Student: How does an antibody grip a helical surface where aromatic rings lie among charged side chains, as on hemerythrin from Orenia?

Tutor: It has to cover the rings while giving nearby polar groups partners to replace water. Every structure and outcome here is computed, not measured.

Student: The target sequence is: MFIKWADDFNIGIELIDRQHQEIFRQTNNFLKKLEKNKDNREKSTETVEHLFYFLSDYFVTHFNDEEELQLKYKYPKYERHKEIHQNFIRKINKIKYEFFDEEESIDELVEIITDKIMEWLINHIAEEDTKISEYIKTHDIK

The starting antibody Fv, numbered sequentially along each chain, is: VH: QVQLQQSGPELVRPGVSVKISCKGSGYTESDLIMHWVKQSHAESLEWIGVIVPSFDYINYNQKFKDKATMTVDISSSTAYLELARLTSEDSAIYYCARPRGANSAFAYWGQGTLVTVSS VL: DIVMTQTPKFLLVSAGDKVTITCKASQSIDGFITWYQQKPGQSPKLLIYYASKRQTGVPDRFTGSGYGTDFTFTISTVQAEDLAVYFCQQVLMTPYTFGGGTKVEIK

Co-folded model of the target and the binder:
Amino acid sequence: MFIKWADDFNIGIELIDRQHQEIFRQTNNFLKKLEKNKDNREKSTETVEHLFYFLSDYFVTHFNDEEELQLKYKYPKYERHKEIHQNFIRKINKIKYEFFDEEESIDELVEIITDKIMEWLINHIAEEDTKISEYIKTHDIK
Amino acid sequence: QVQLQQSGPELVRPGVSVKISCKGSGYTESDLIMHWVKQSHAESLEWIGVIVPSFDYINYNQKFKDKATMTVDISSSTAYLELARLTSEDSAIYYCARPRGANSAFAYWGQGTLVTVSS
Amino acid sequence: DIVMTQTPKFLLVSAGDKVTITCKASQSIDGFITWYQQKPGQSPKLLIYYASKRQTGVPDRFTGSGYGTDFTFTISTVQAEDLAVYFCQQVLMTPYTFGGGTKVEIK
Repeated sequence: MFIKWADDFNIGIELIDRQHQEIFRQTNNFLKKLEKNKDNREKSTETVEHLFYFLSDYFVTHFNDEEELQLKYKYPKYERHKEIHQNFIRKINKIKYEFFDEEESIDELVEIITDKIMEWLINHIAEEDTKISEYIKTHDIK
Repeated sequence: QVQLQQSGPELVRPGVSVKISCKGSGYTESDLIMHWVKQSHAESLEWIGVIVPSFDYINYNQKFKDKATMTVDISSSTAYLELARLTSEDSAIYYCARPRGANSAFAYWGQGTLVTVSS
Repeated sequence: DIVMTQTPKFLLVSAGDKVTITCKASQSIDGFITWYQQKPGQSPKLLIYYASKRQTGVPDRFTGSGYGTDFTFTISTVQAEDLAVYFCQQVLMTPYTFGGGTKVEIK
């Protein structure tokens, strides 16, 4: 299984676009590693744990960079966008703690990554991040 | 049983660099996520950063970005912290630490490496 | 950076006393706070994670509570062996900042 990047996910801001692509690249690297190790439960668990560590930390970095850009251009929906970001970070961290405590199924965690986390990201790009780029284009005269 | 064994104390002069090692055991070589923490005195702990080798990913606390370099030798299950251009403010105990599982609660700590920068 | 304000800095208590330590976060961290004990000459030891969950092997006298910005760590009946510095740490967003520590001494 693999999650395909599409060029229409680019919002036209080089740093942000590269960070979005990196999330896709690393998620696909993870899926490839899982397939390689599917008969080794210990390695599969380790791979999932490492992905959640990377995602929870990388999303914070990515959101901070995005929010700095919003502040630079005085994006009017900054506070709402920041709240959306913080709620997502809380959700990822909650999953990290539940997986540790519950020994969840690897298949269930992969489904969460592909169908929840990555779907959230694609929708967030389309619905929220593109509006930042549109705002900058129409207000970047100064 | 996870164990983290750090290299011994360092006594150095200002301006040099030191490289601290942290050898892990009790888990696979690919599971070498490592955090580093500085303790300047009994009531001062600071998070330096995290290295996630399986994703070629490093995140430094901005305060330490120009001071610290984290690396990993996967074949020896050893993480390293290099501290550059040492001053007296770098004198501290340095710990490696890691969580159990995916959470960020540091369940495992090395014994600490004392770095003393003398004049 | 999320600032963790830990109080008090120092407690001198008798064996059997209740110890209460607080941490306030500069913004909401839900329950993503960890508490450590560091005895003299030792590495920090994880006691409490996710605000209120005890690490395996940690005695029942150690408890944590709170949600959002205000957190409390309690030793219900302090023992001589509990002489240590106690730290909180937020673990929601990097950098994972620590509180300033609380030194607990037993008279």

What does light-chain Y96N do?

Tutor: Tyr96 only grazes target Asp57, and predicted binding is essentially unchanged. Asparagine finds no lasting contact, so the ring probably contributes little here. The starting design stays.

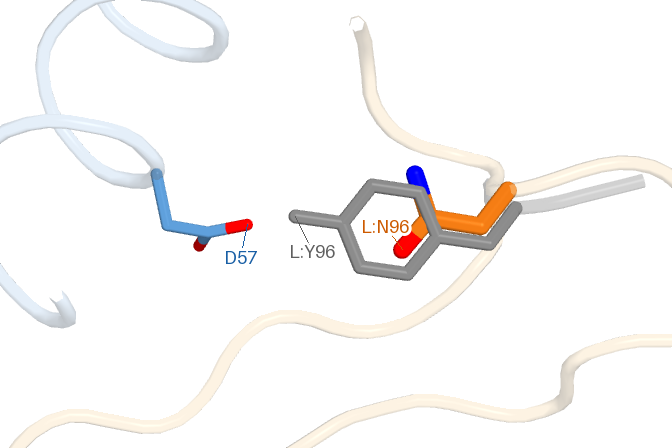
Light-chain Y96N near target Asp57, with the old side chain gray, the new one orange and the target's residues blue. Throughout, dashed lines are the polar contacts of just the one model drawn; only those that persist from model to model count as bonds in the text.

Student: And heavy-chain I33A?

Tutor: Ile33, in CDR-H1, rests against target His50 and Tyr53. Predicted binding is greatly reduced, and no reliable pose emerges. A methyl group presumably cannot fill the space against those rings.

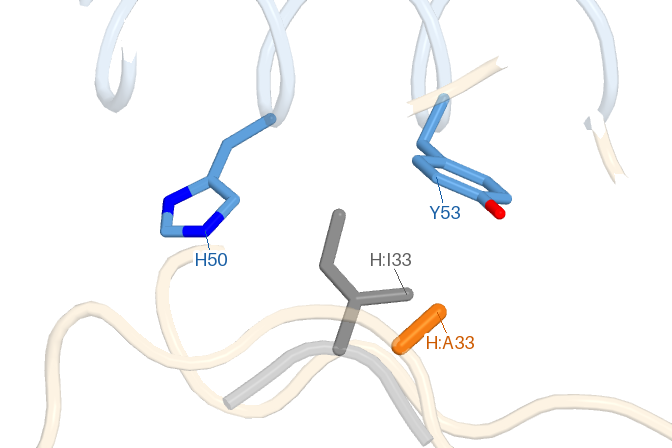
Heavy-chain I33A beside target His50 and Tyr53.

Student: What about heavy-chain Y57D with P99R?

Tutor: Tyr57 lies against target Phe54, Asp57 and Tyr58 and hydrogen bonds to that aspartate, while Pro99 touches target Tyr53. The pair is predicted to impair binding severely, leaving the pose uncertain. Placing acid beside acid could be costly, as could replacing compact proline with arginine.

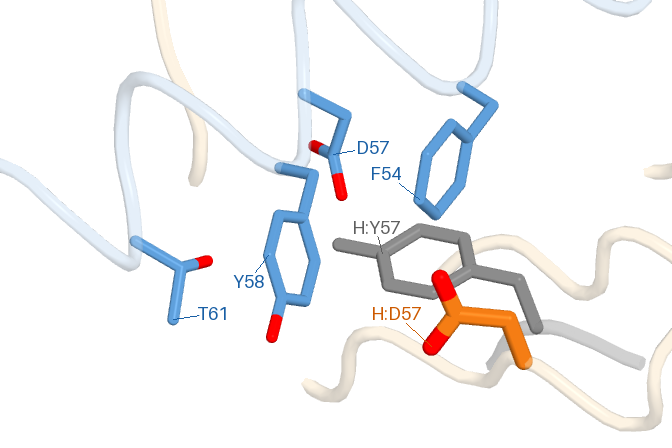
Heavy-chain Y57D, laid onto the earlier design's pose, with target Phe54, Asp57, Tyr58 and Thr61.

Student: How does heavy-chain A105D fare?

Tutor: Ala105, in CDR-H3, has no stable contact with the target. Predicted binding is greatly improved, making this the best design so far. Asp105 presses against target Tyr97 and hydrogen bonds to it. Heavy-chain Ser104 gains a backbone hydrogen bond to Tyr97, and light-chain Tyr50 bonds to target Glu98, though light-chain Thr94 loses its bond to target Asp57. The aspartate seems to organize a polar network around Tyr97.

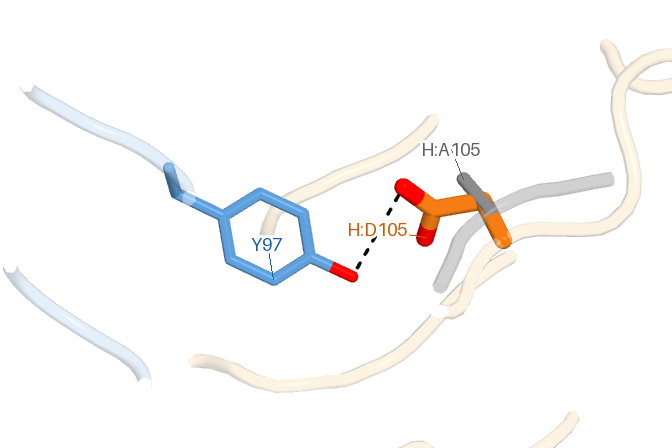
Heavy-chain A105D beside target Tyr97.

Student: What if we add light-chain K53E?

Tutor: Lys53, in CDR-L2, forms a salt bridge with target Asp101. This variant is inferior by the score, so lysine stays. Glutamate merely brushes target Tyr97, and the two hydrogen bonds just gained by Ser104 and Tyr50 disappear. Reversing the charge probably turns attraction into repulsion.

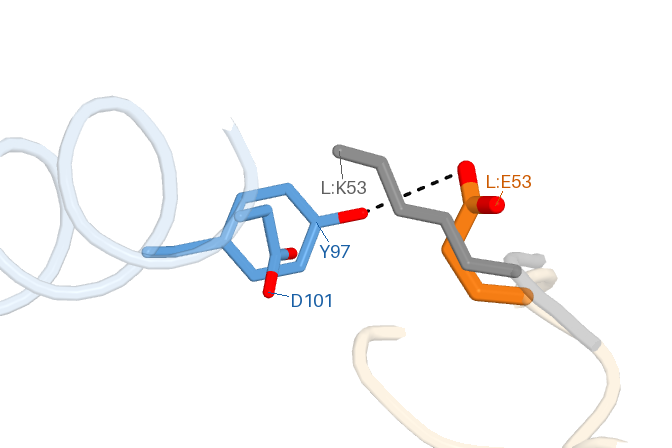
Light-chain K53E with target Tyr97 and Asp101.

Student: And heavy-chain N59A with light-chain Y50R?

Tutor: Asn59 touches and hydrogen bonds to target Asp57. Tyr50 leans on target Tyr97 and bonds to Glu98. Predicted binding is sharply reduced, with no dependable pose. Alanine cannot make the side-chain bond and arginine lacks the aromatic ring, so either might be responsible.

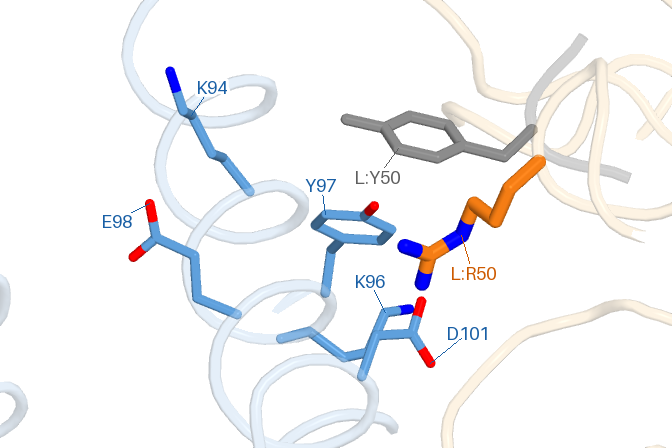
Light-chain Y50R with target Lys94, Lys96, Tyr97, Glu98 and Asp101.

Student: What about heavy-chain S104I with light-chain D30Y?

Tutor: Ser104 hydrogen bonds to target Lys96 and Tyr97, and Asp30 makes a salt bridge with target Arg90. The variant is far inferior by the score, and the model cannot place it convincingly. Losing the hydroxyl, losing the charge or adding bulk could each explain that.

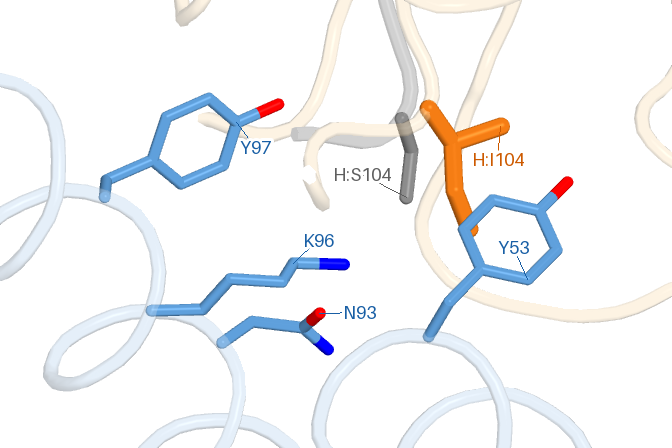
Heavy-chain S104I with target Tyr53, Asn93, Lys96 and Tyr97.

Student: How about heavy-chain G101A with light-chain Y50E?

Tutor: Gly101 makes only glancing contact with target Glu49, while Tyr50 engages target Tyr97 and Glu98. Together these substitutions are predicted to impair binding heavily, and the pose is unresolved. Glutamate may be repelled by Glu98, or the heavy-chain loop may need glycine's flexibility.

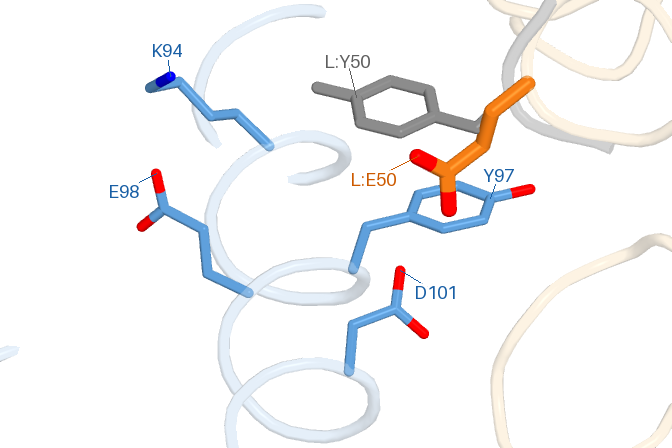
Light-chain Y50E with target Lys94, Tyr97, Glu98 and Asp101.

Student: What does heavy-chain S104G do alone?

Tutor: It removes the serine side chain at the link to target Lys96 and Tyr97. Predicted binding is much reduced. Glycine holds no lasting contact, and light-chain Tyr50 and Leu92 lose interactions too. Heavy-chain Arg100 gains a salt bridge to target Asp101, apparently without compensating. Since isoleucine also appears in a much poorer variant, a small polar residue seems to suit this position.

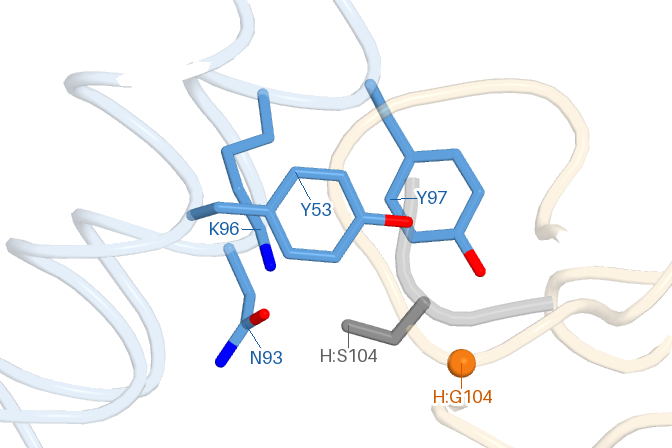
Heavy-chain S104G with target Tyr53, Asn93, Lys96 and Tyr97.

Student: And heavy-chain D31G with N103G?

Tutor: Asp31 touches and hydrogen bonds to target His50, but sits near the similarly charged Glu46. Asn103 rests on target Tyr97. By the score, this variant is far inferior. Gly31 hardly reaches the target, Gly103 makes a backbone bond to target Tyr53, and heavy-chain Ser104 and light-chain Tyr50 lose their hydrogen bonds. Two glycines may loosen the loops too much.

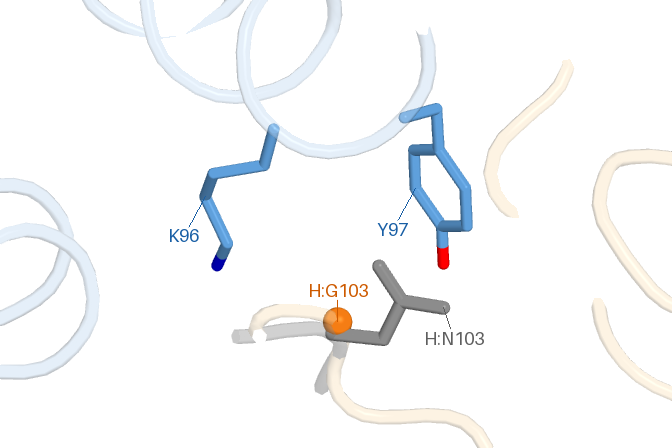
Heavy-chain N103G with target Lys96 and Tyr97.

Student: What about heavy-chain E29F and N103R with light-chain T94S?

Tutor: Glu29 has no persistent target contact, Asn103 lies on target Tyr97, and Thr94 skims target Asp57 and Val60. Predicted binding is improved, and all three carry forward into the best design so far. Each new residue has much the same contacts as its predecessor. Heavy-chain Asp105 adds a backbone bond to Tyr97, while heavy-chain Thr28 loses its bond to target Glu46. The contacts do not clearly explain the gain.

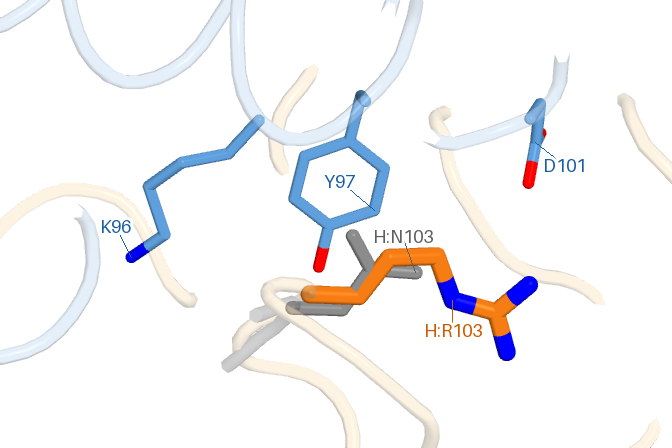
Heavy-chain N103R with target Lys96, Tyr97 and Asp101.

Student: How do heavy-chain S30N and light-chain F32W fare?

Tutor: Ser30 hydrogen bonds to target Glu46, and Phe32 sits against target Asn93, Lys94 and Tyr97. Predicted binding is markedly reduced. Asn30 loses the bond, and Trp32 loses Lys94. Light-chain Lys53 now reaches Tyr97, but heavy-chain Arg103, Ser104 and Asp105 each give up an interaction with it. The larger ring may crowd CDR-H3, though its effect is not isolated.

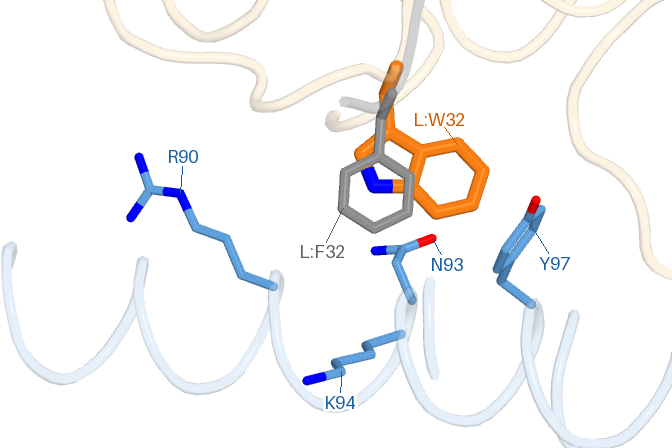
Light-chain F32W with target Arg90, Asn93, Lys94 and Tyr97.

Student: And heavy-chain Y57T with light-chain Y49N and Y50M?

Tutor: Tyr57 covers target Phe54, Asp57 and Tyr58, framework Tyr49 touches target Tyr97, and Tyr50 engages Tyr97 and Glu98. The combination is predicted to impair binding greatly. Thr57 and Asn49 scarcely reach the target, while Met50 keeps Tyr97 but loses Glu98. Removing three rings probably strips away too much contact surface.

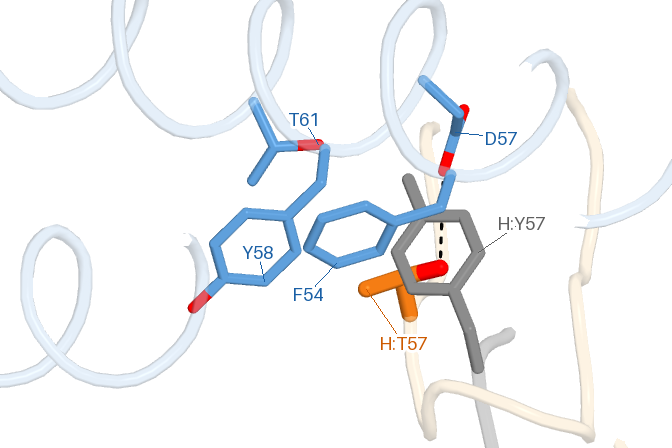
Heavy-chain Y57T with target Phe54, Asp57, Tyr58 and Thr61.

Student: What about heavy-chain D31T with D105I?

Tutor: Asp31 bonds to target His50 near Glu46, and Asp105 bonds to target Tyr97 through side chain and backbone. Predicted binding is reduced. Thr31 touches Glu46 instead of His50. Ile105 still contacts Tyr97 but makes neither bond, and heavy-chain Ser104 and light-chain Tyr50 lose theirs. That suggests packing alone is insufficient at position 105, although D31T may share the cost.

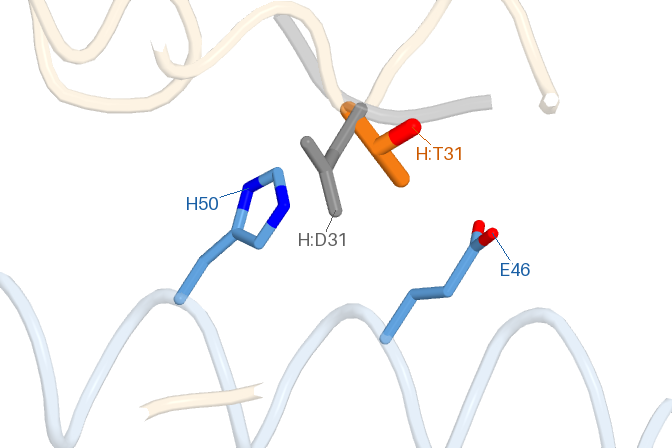
Heavy-chain D31T with target Glu46 and His50.

Student: And heavy-chain V52I with F55Y?

Tutor: Both are in CDR-H2. Val52 just reaches target Tyr53, while Phe55 nestles among target Gln26, His50, Leu51 and Phe54, with a backbone bond to Gln26. The variant is superior by the score, so both are kept. Ile52 packs against Tyr53 and Phe54, and Tyr55 retains the old contacts while adding a hydrogen bond to the Leu51 backbone. These small extensions plausibly complete the fit, though neither can be credited separately.

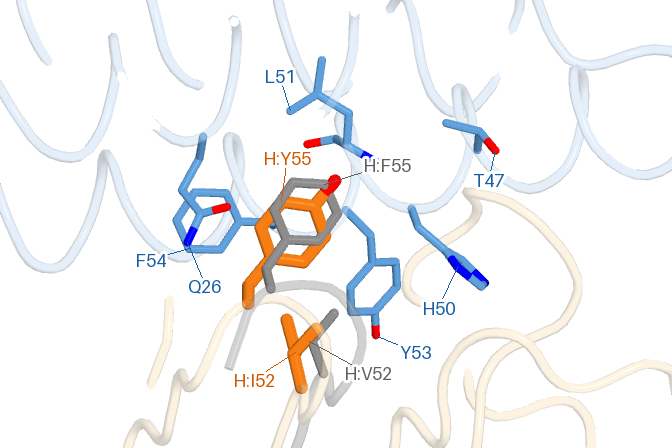
Heavy-chain F55Y and V52I with target Gln26, Thr47, His50, Leu51, Tyr53 and Phe54.

Student: Which design is best overall?

Tutor: That last one, carrying heavy-chain E29F, V52I, F55Y, N103R and A105D with light-chain T94S. Its predicted binding is greatly improved over the start, and its interface is modelled confidently.

Its sequence is: VH: QVQLQQSGPELVRPGVSVKISCKGSGYTFSDLIMHWVKQSHAESLEWIGVIIPSYDYINYNQKFKDKATMTVDISSSTAYLELARLTSEDSAIYYCARPRGARSDFAYWGQGTLVTVSS VL: DIVMTQTPKFLLVSAGDKVTITCKASQSIDGFITWYQQKPGQSPKLLIYYASKRQTGVPDRFTGSGYGTDFTFTISTVQAEDLAVYFCQQVLMSPYTFGGGTKVEIK

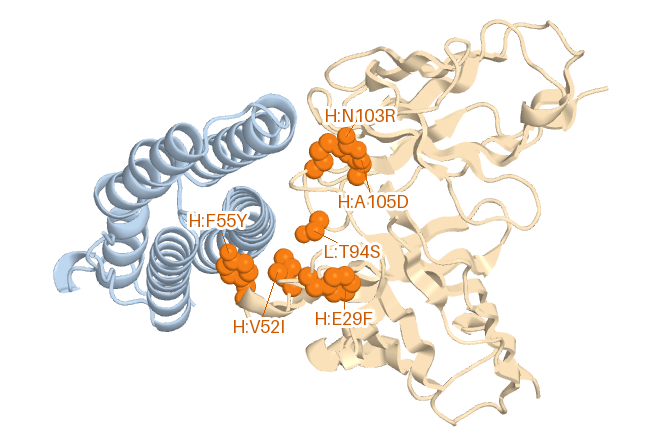
The final complex, with the target pale blue, the binder pale orange and side chains that differ from the start as orange spheres.

Student: So what does this target want from a binder?

Tutor: The predictions favor covering two aromatic regions. Around target His50, Tyr53, Phe54 and Tyr58, they favor isoleucine at heavy-chain 33 and, with less separate evidence, isoleucine at 52 and tyrosines at 55 and 57. Around target Tyr97, they favor small polar Ser104 and hydrogen-bonding Asp105 on the heavy chain, flanked by light-chain Phe32, Tyr49 and Tyr50. At the edges, heavy-chain Asn59 partners target Asp57, and light-chain Asp30 partners target Arg90.

They disfavor acids facing target Asp101, and possibly Asp57 or Glu98, as well as shrinking side chains that cover the rings or disturbing the hydrogen bonds around Tyr97.